A tryptophan in one of the target's loops was the landmark of this site, with a helical face and a stretch of acidic residues nearby. The target was a DUF7716 domain-containing protein from Paracoccus siganidrum, and the binder was a nanobody, numbered here sequentially rather than by an antibody scheme. All structures and changes in binding were predicted, not measured.

Target: MMTLRKALDQFEDLTWSDAIFIDRRQPINMDTVCLIHDPDDVEDEKVDLPDVAIELGFDYLMDVQSLQSICLNMREQMPDAKVEDIFRAFLFYLKNDAFIVIQ

Starting nanobody: QVQLQESGGGLVQAGGSLRLSCTYSGQDISGNPVGWFRQAPGKERETVATILLRYGFAQYADAVKGRFTISRDNAKDTVYLEMNSLKPEDTAVYYCASVRPGRRGRRTYNWGQGTQVTVSS

Co-folded model of the target and the binder:
Amino acid sequence: MMTLRKALDQFEDLTWSDAIFIDRRQPINMDTVCLIHDPDDVEDEKVDLPDVAIELGFDYLMDVQSLQSICLNMREQMPDAKVEDIFRAFLFYLKNDAFIVIQ
Amino acid sequence: QVQLQESGGGLVQAGGSLRLSCTYSGQDISGNPVGWFRQAPGKERETVATILLRYGFAQYADAVKGRFTISRDNAKDTVYLEMNSLKPEDTAVYYCASVRPGRRGRRTYNWGQGTQVTVSS
């Protein structure tokens, strides 16, 4: 597990086939703890979550490919983007189901 | 409905090279990862390399890093796999697929038909 800050800062190192799971009962910030795990690692398809996510009380947030696309999209618009800028893009995507546009 | 078709497989001596091509049609998949996968006899299908088509961002299995290169030409709706320094253990049917998340990130694949690569010692 890692913080959302670390996941956004090191997005290129994340495994493409994983998904991100968090405690959806808590506010999302850069210190949010992320479980990054294979979403297909499910014992019972009716439960539709990995056992480790169930044990933590974590739920699905997004796939790693979407996170990577958010980060790459932001860096195309702002090549010197810091992790704080990328976090803003990430929050925008969660709220709007769309990439942020920098004007 | 995306259709993908692989080509470029064949028989090659160990240490040789091949280039695989995957052409796709039917829908715009530029927002999805595309990947090369392989299945050797008696083994499960495994990831070889993936690429985010829009960004050209590639990732590789450890077994092929430094030897294989995935690339894309979006103008031709084509993804390539350049395979160098081939080994007999690279012998497999190679598949191209587009990948999208389903419910809760469960992966959904649109597979091509496959192309055989045989590496002789």
């Amino acid at each position: 597990m890692m913080t959302l800050r670390k996941a956004l800062d090191q997005f290129e190192d994340l495994t493409w086939s994983d998904a991100i799971f968090i405690d959806r009962r808590q506010p999302i910030n850069m210190d949010t703890v992320c479980l990054i795990h294979d979403p297909d690692d499910v014992e019972d398809e009716k439960v539709d979550l990995p056992d480790v996510a169930i044990e933590l009380g974590f739920d699905y947030l997004m796939d790693v490919q979407s996170l990577q696309s958010i980060c790459l999209n932001m860096r195309e618009q702002m090549p010197d983007a810091k992790v704080e800028d990328i976090f803003r893009a990430f929050l925008f995507y969660l709220k709007n189901d769309a990439f942020i546009v920098i004007q | 409905q995306v259709q993908l078709q692989e080509s470029g497989g064949g028989l090659v001596q160990a240490g040789g090279s091949l280039r695989l091509s995957c052409t796709y049609s039917g829908q715009d998949i530029s927002g999805n990862p595309v990947g090369w996968f392989r299945q050797a006899p008696g083994k499960e299908r495994e990831t070889v390399a993936t690429i985010l088509l829009r960004y050209g961002f590639a990732q590789y299995a450890d077994a092929v890093k430094g030897r294989f290169t995935i690339s894309r030409d979006n103008a031709k709706d084509t993804v390539y796999l350049e395979m160098n320094s081939l080994k007999p253990e690279d012998t497999a049917v190679y598949y191209c697929a587009s990948v999208r998340p389903g419910r809760r990130g469960r992966r959904t694949y649109n597979w091509g038909q496959g192309t055989q690569v045989t590496v002789s010692s």

In the starting model, binder residues from the framework, CDR2 and CDR3 surrounded target Trp16. CDR2 also covered the helical face around target Leu72, while CDR3 arginines paired with the acidic residues.

## Variant 1: Phe57Leu/Pro101Ser/Tyr109Asp

Binder Phe57 lay against target Glu12 and Leu72, Pro101 rested on target Asp63, and Tyr109 grazed target Trp16. In predicted binding, substituting all three made the nanobody far inferior to the starting design. No reliable pose emerged, so the loss could not be traced to any one substitution.

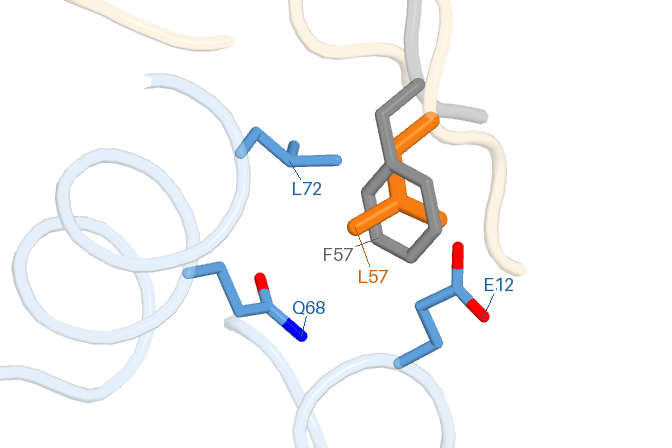
Phe57Leu, with the old side chain in gray, the new in orange, and target Glu12, Gln68 and Leu72 in blue. Throughout, dashed lines are the polar contacts of just the one model drawn; the discussion ignores those that don't recur across predictions.

## Variant 2: Gly105Ser/Tyr109Ser

In CDR3, Gly105 only brushed target Pro39 and Tyr60, as Tyr109 did target Trp16. The bottom line was much poorer predicted binding. The model found no convincing placement, which such light contacts did not explain.

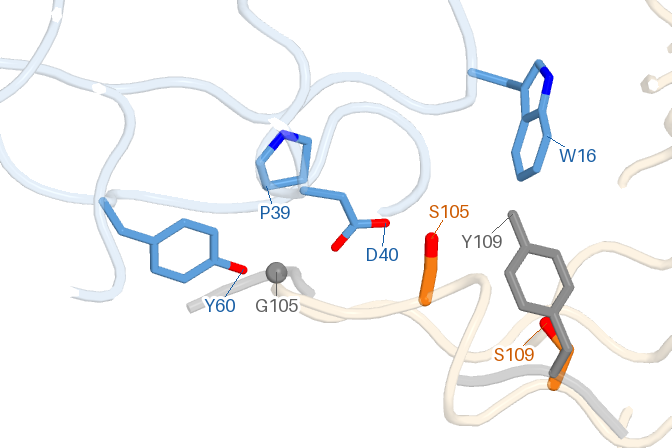
Gly105Ser/Tyr109Ser laid onto the earlier pose, near target Trp16, Pro39, Asp40 and Tyr60.

## Variant 3: Val99Tyr

Val99, early in CDR3, sat against target Trp16. Predicted binding after Val99Tyr improved, making this the best design so far. The tyrosine packed against and hydrogen-bonded to target Gln65, which binder Leu52 now also reached. These gains probably outweighed binder Arg107 losing its salt bridge to target Asp38 and its backbone hydrogen bond to Asp40.

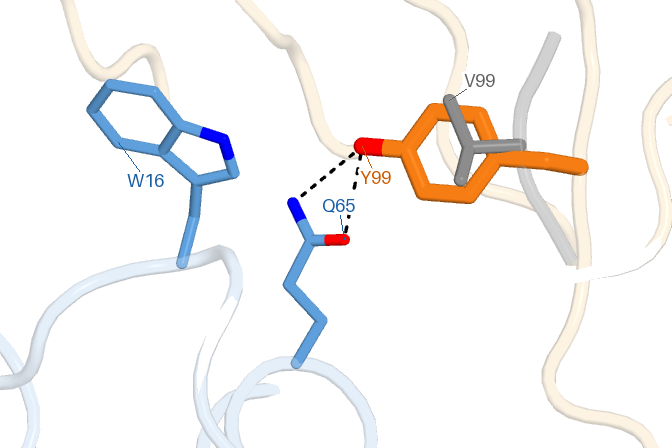
Val99Tyr with target Trp16 and Gln65.

## Variant 4: Arg103Gly/Arg106Thr

Both CDR3 arginines formed salt bridges with target Asp48, and Arg106 also paired with target Asp40. Replacing them gave a binder predicted to be far inferior to the best design so far. Glycine and threonine hardly reached the target, and binder Arg104 left target Tyr60. Giving up charge pairs with nothing in return was the likely cost.

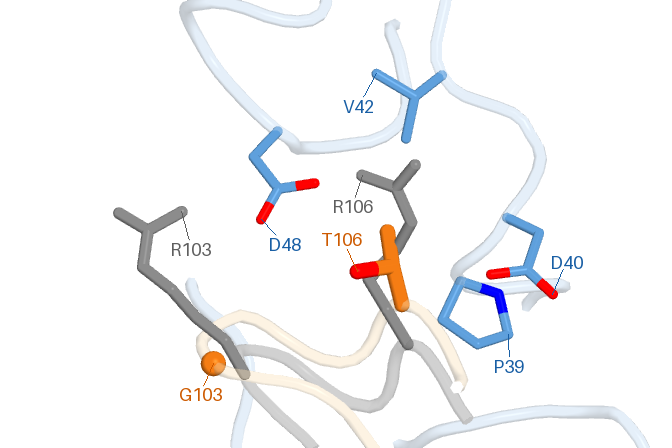
Arg103Gly/Arg106Thr beside target Pro39, Asp40, Val42 and Asp48.

## Variant 5: Thr50Asn

Thr50 in CDR2 touched target Trp16 and hydrogen-bonded to Gln65. The verdict was poorer predicted binding. Asparagine kept those contacts, but binder Tyr99 stopped packing against target Gln65, and binder Tyr55 traded its hydrogen bond to target Asn73 for contact with Glu76. The penalty may therefore have been indirect.

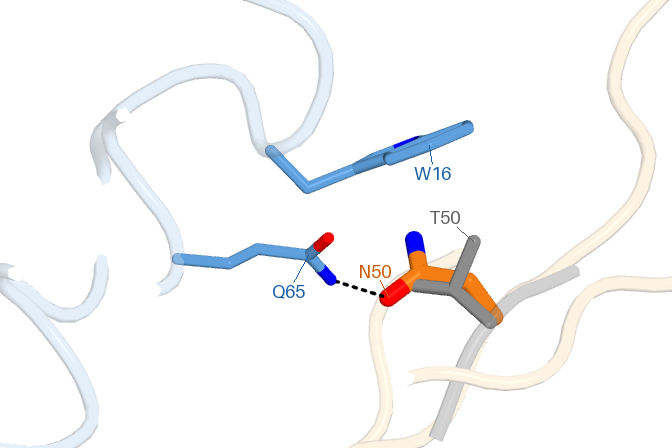
Thr50Asn with target Trp16 and Gln65.

## Variant 6: Pro33Val/Arg54Asn/Tyr55Val

Pro33 in CDR1 met target Gln65. In CDR2, Arg54 paired with target Glu76, and Tyr55 covered target Ser69, Leu72 and Asn73. Modelled binding after these substitutions was sharply reduced. Val33 and Asn54 made little contact, and Val55 moved to target Phe99, suggesting a weakened hold on the helical face.

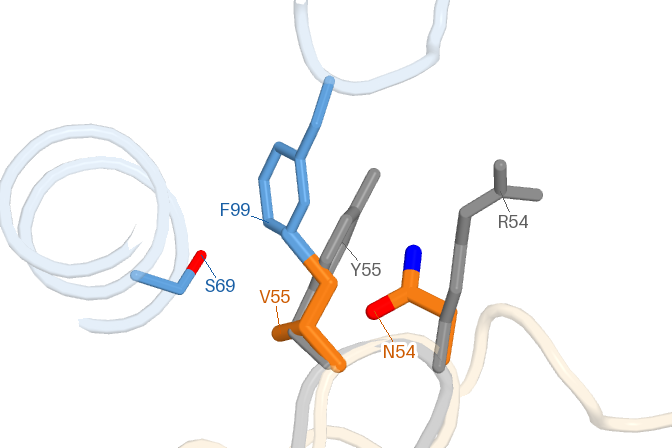
Arg54Asn/Tyr55Val near target Ser69 and Phe99, with the old binder laid onto the new pose.

## Variant 7: Tyr99Ser/Arg104Tyr/Arg106His

Binder Tyr99 engaged target Gln65. Arg104 lay across target Asp48, Leu49 and Tyr60 and paired with Asp59, while Arg106 bridged to target Asp40 and Asp48. In predicted binding, the variant was superior to the best design so far, and all three substitutions were kept.

Ser99 touched target Trp16, and Tyr104 leaned on target Asp48. His106 hydrogen-bonded to target Asp40 and the backbone of Pro39, Val47 and Asp48, while binder Gly31 and Asn32 gained hydrogen bonds to target Gln65. This polar network plausibly more than repaid the lost salt bridges, including that of binder Arg103, though no substitution could be credited alone.

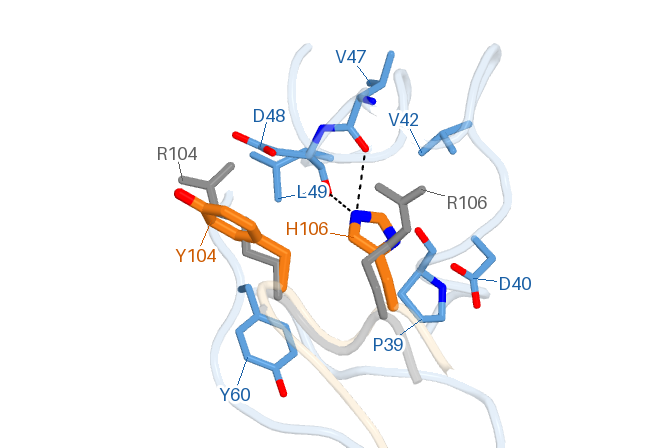
Arg104Tyr/Arg106His among target Pro39, Asp40, Val47, Asp48 and Tyr60.

## Variant 8: Phe57Gly/Pro101Val/Tyr109Asp

Binder Phe57 contacted target Glu12 and Leu72, Pro101 met target Asp63, and Tyr109 now rested on target Trp16. The result was far poorer predicted binding, with no dependable pose. Removing two aromatic rings, freeing the proline's backbone and adding a carboxylate near an acidic target could each have contributed.

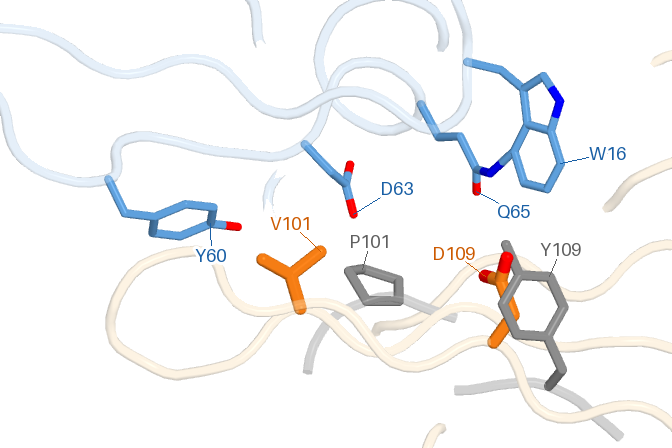
Pro101Val/Tyr109Asp with target Trp16, Tyr60, Asp63 and Gln65.

## Variant 9: Leu52Arg/Pro101Thr

Leu52 in CDR2 skimmed target Gln65, Ser69 and Leu72, and binder Pro101 sat on target Asp63. Computed binding after this pair fell steeply. The binder's position became uncertain, leaving no contacts to separate the effect of a long, charged arginine from that of losing the proline.

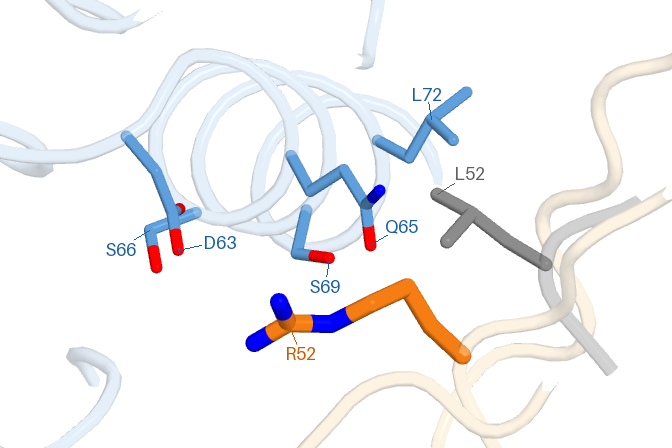
Leu52Arg facing target Asp63, Gln65, Ser66, Ser69 and Leu72.

## Variant 10: Tyr55Leu

Binder Tyr55 spanned target Ser69, Leu72, Asn73 and Glu76, hydrogen-bonding to Asn73. With leucine there, the binder was predicted to be much inferior to the best design so far. Leu55 reached only target Ser69 and Leu72. Hydrophobicity alone apparently could not replace a broad, flat ring lying along the helix.

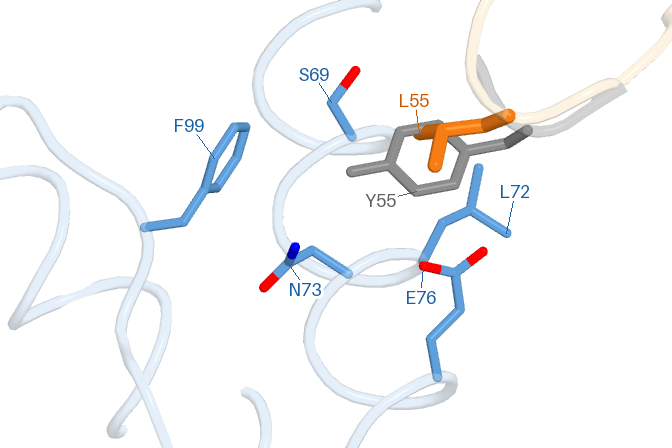
Tyr55Leu with target Ser69, Leu72, Asn73 and Glu76.

## Variant 11: Gln59Ser

Binder Gln59 lay against target Trp16 and hydrogen-bonded to the backbone of Glu12, Leu14 and Trp16. The bottom line was far weaker predicted binding. Serine made no lasting contact, and binder Thr50 lost a hydrogen bond to target Trp16. Reaching that backbone probably required glutamine's length and its amide, which both donates and accepts hydrogen bonds.

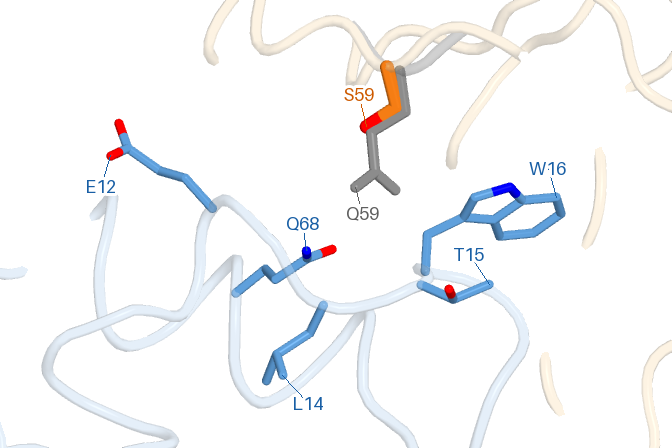
Gln59Ser beside target Glu12, Leu14 and Trp16.

## Variant 12: Asn32Thr/Pro33Ile

In CDR1, Asn32 hydrogen-bonded to target Gln65, and Pro33 touched target Trp16 and Gln65. Predicted binding after these substitutions improved, and both were carried forward. Thr32 gave up the hydrogen bond, Ile33 kept the proline's partners, and binder Tyr104 gained contact with target Tyr60. The larger isoleucine may have filled the space beside the tryptophan better, but it was not tested alone.

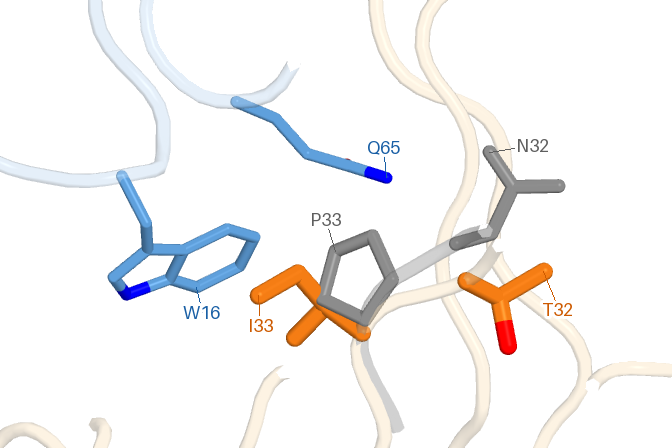
Asn32Thr/Pro33Ile with target Trp16 and Gln65.

## Variant 13: Tyr55Gln/Tyr104Ile

Binder Tyr55 lay along the target helix, and Tyr104 rested on target Asp48 and Tyr60. In modelled binding, this variant was far inferior to the best design so far. It could not be placed with confidence, perhaps because it lost aromatic packing in two separate parts of the site.

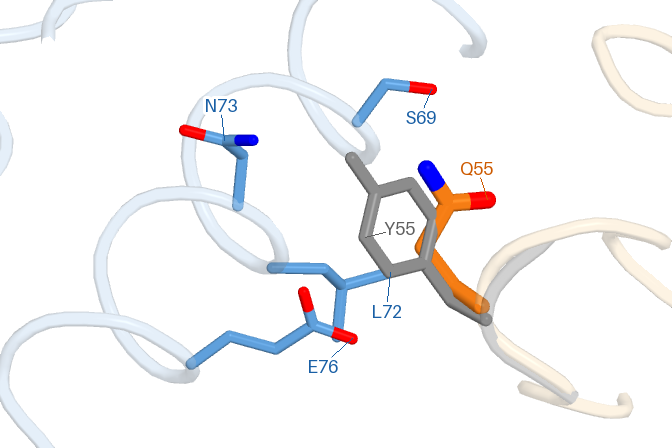
Tyr55Gln laid onto the earlier pose, against target Ser69, Leu72, Asn73 and Glu76.

## Variant 14: Arg100Gln/Tyr104Arg/Gly105Leu

In CDR3, Arg100 grazed target Gln65, Tyr104 contacted target Asp48 and Tyr60, and Gly105 brushed target Pro39, Asp40 and Tyr60. The verdict was much poorer predicted binding. Gln100 made no steady contact, Leu105 took over the tyrosine's partners, and Arg104 made a backbone hydrogen bond to target Tyr60. The pose shifted, possibly to accommodate the leucine, and binder Ile33 came off target Trp16.

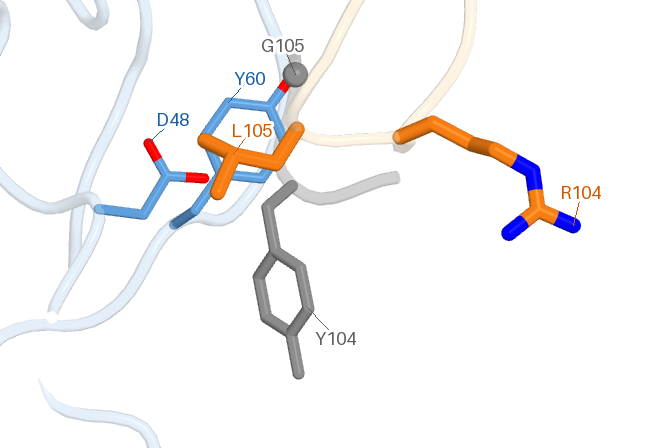
Tyr104Arg/Gly105Leu near target Asp48 and Tyr60, with the old binder laid onto the new pose.

## Variant 15: Ile33Leu/Thr50Ser/Tyr55Asp

Binder Ile33 and Thr50 both touched target Trp16, Ile33 also met target Gln65, and Tyr55 covered the helix. Expected binding after these substitutions was greatly reduced. In a different pose, Leu33 met target Asp63 and Gln65, Ser50 hydrogen-bonded to target Gln65, and Asp55 reached target Ser69 and Phe99. These contacts seemingly did not repay the original packing.

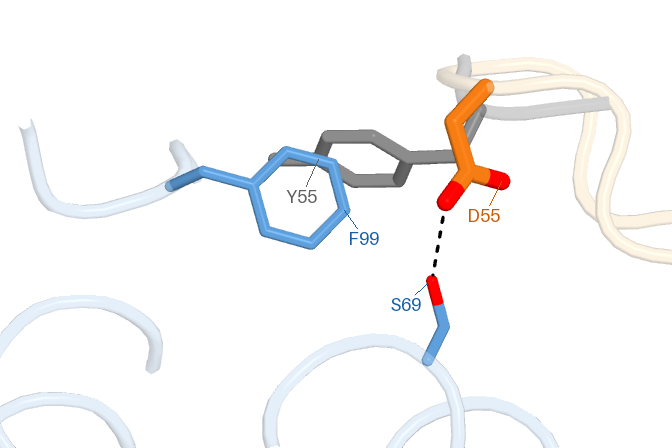
Tyr55Asp near target Ser69 and Phe99, with the old binder laid onto the new pose.

## Variant 16: Pro101Phe/Gly102Met

In CDR3, Pro101 sat on target Asp63, and Gly102 lightly touched target Tyr60. Substituting both gave a binder predicted to be far inferior to the best design so far. No trustworthy pose was found. Proline followed by glycine often shapes a tight turn, which these bulky replacements may have disrupted.

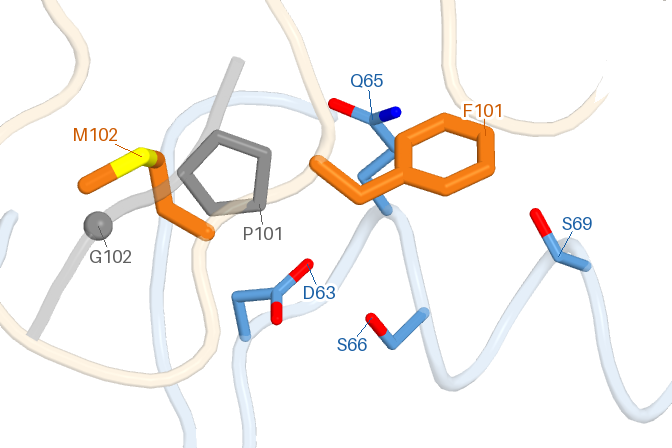
Pro101Phe/Gly102Met laid onto the earlier pose, by target Asp63, Gln65, Ser66 and Ser69.

## Variant 17: Pro101His

Here binder Pro101, against target Asp63, was changed alone. The result was far poorer predicted binding, without a settled pose. Its compact ring and constrained backbone probably suited this spot, consistent with the large losses in every other variant that replaced it.

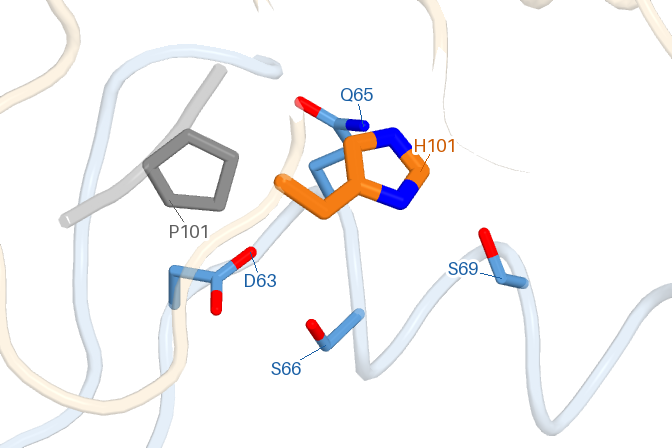
Pro101His laid onto the earlier pose, by target Asp63, Gln65, Ser66 and Ser69.

## Variant 18: Tyr55Asn

Binder Tyr55 offered the target helix both a ring and a hydrogen bond to Asn73. Predicted binding after Tyr55Asn dropped sharply, and the complex could not be modelled reliably. A short amide can hydrogen-bond, but it presumably lacked the ring's reach and surface.

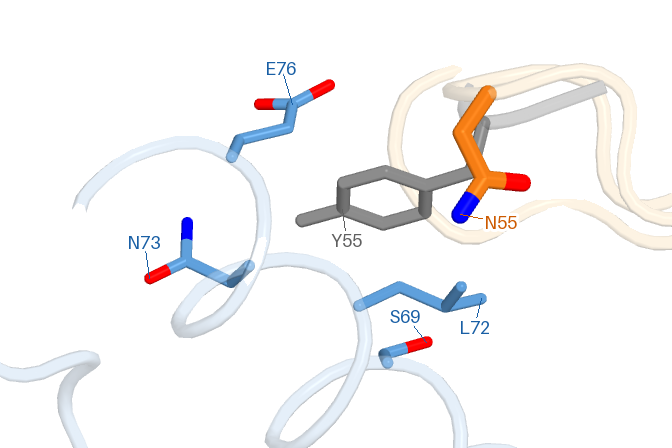
Tyr55Asn laid onto the earlier pose, against target Ser69, Leu72, Asn73 and Glu76.

## Variant 19: Tyr55Phe/Phe57Leu

Binder Tyr55 stretched from target Ser69 to Glu76, while Phe57 touched target Glu12 and Leu72. In predicted binding, this variant was on par with the best design so far, which was retained. Phe55 kept the tyrosine's packing without its hydrogen bond, and Leu57 kept the old partners and added target Gln68. The ring at position 55 thus seemed to matter more than its hydroxyl.

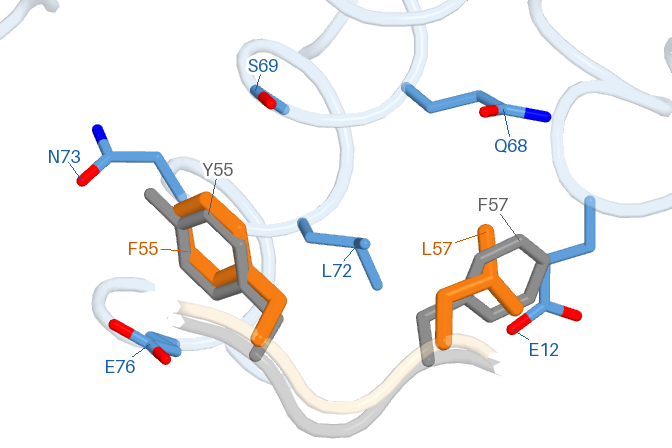
Tyr55Phe/Phe57Leu with target Glu12, Gln68, Ser69, Leu72, Asn73 and Glu76.

## What this target wants from a binder

The best design overall was variant 12, predicted to bind far better than the start, with a confidently modelled interface. Relative to the starting sequence, it carried Asn32Thr/Pro33Ile/Val99Ser/Arg104Tyr/Arg106His.

Final nanobody: QVQLQESGGGLVQAGGSLRLSCTYSGQDISGTIVGWFRQAPGKERETVATILLRYGFAQYADAVKGRFTISRDNAKDTVYLEMNSLKPEDTAVYYCASSRPGRYGHRTYNWGQGTQVTVSS

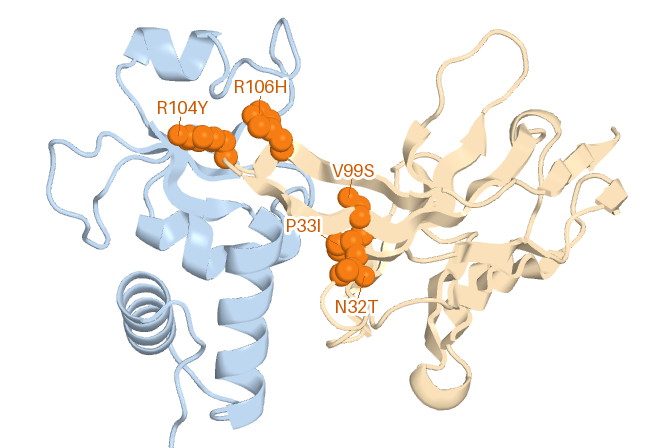
The final complex, with the target in pale blue, the binder in pale orange, and side chains that differ from the start as orange spheres.

The predictions most clearly favored three binder features, each probed by a single substitution: an aromatic ring at position 55 along the target helix, glutamine at 59 to reach the backbone beside target Trp16, and proline at 101 against target Asp63. Leucine appeared acceptable at 57, at least alongside Phe55.

They also favored enclosing target Trp16 with binder Ile33, Phe37, Thr50, Arg107 and Tyr109, and offering hydrogen bonds to target Gln65. At the acidic loop, packing by binder Tyr104 and hydrogen bonding by His106, introduced together with Ser99, did better than the original arginines.

The changes to avoid, by these predictions, were non-aromatic residues at binder position 55, a short side chain at 59, asparagine at 50, and replacing Pro101. Stripping CDR3 salt bridges without supplying new contacts was also disfavored, as were substitutions of Gly105 or Tyr109, although those were only seen in combinations.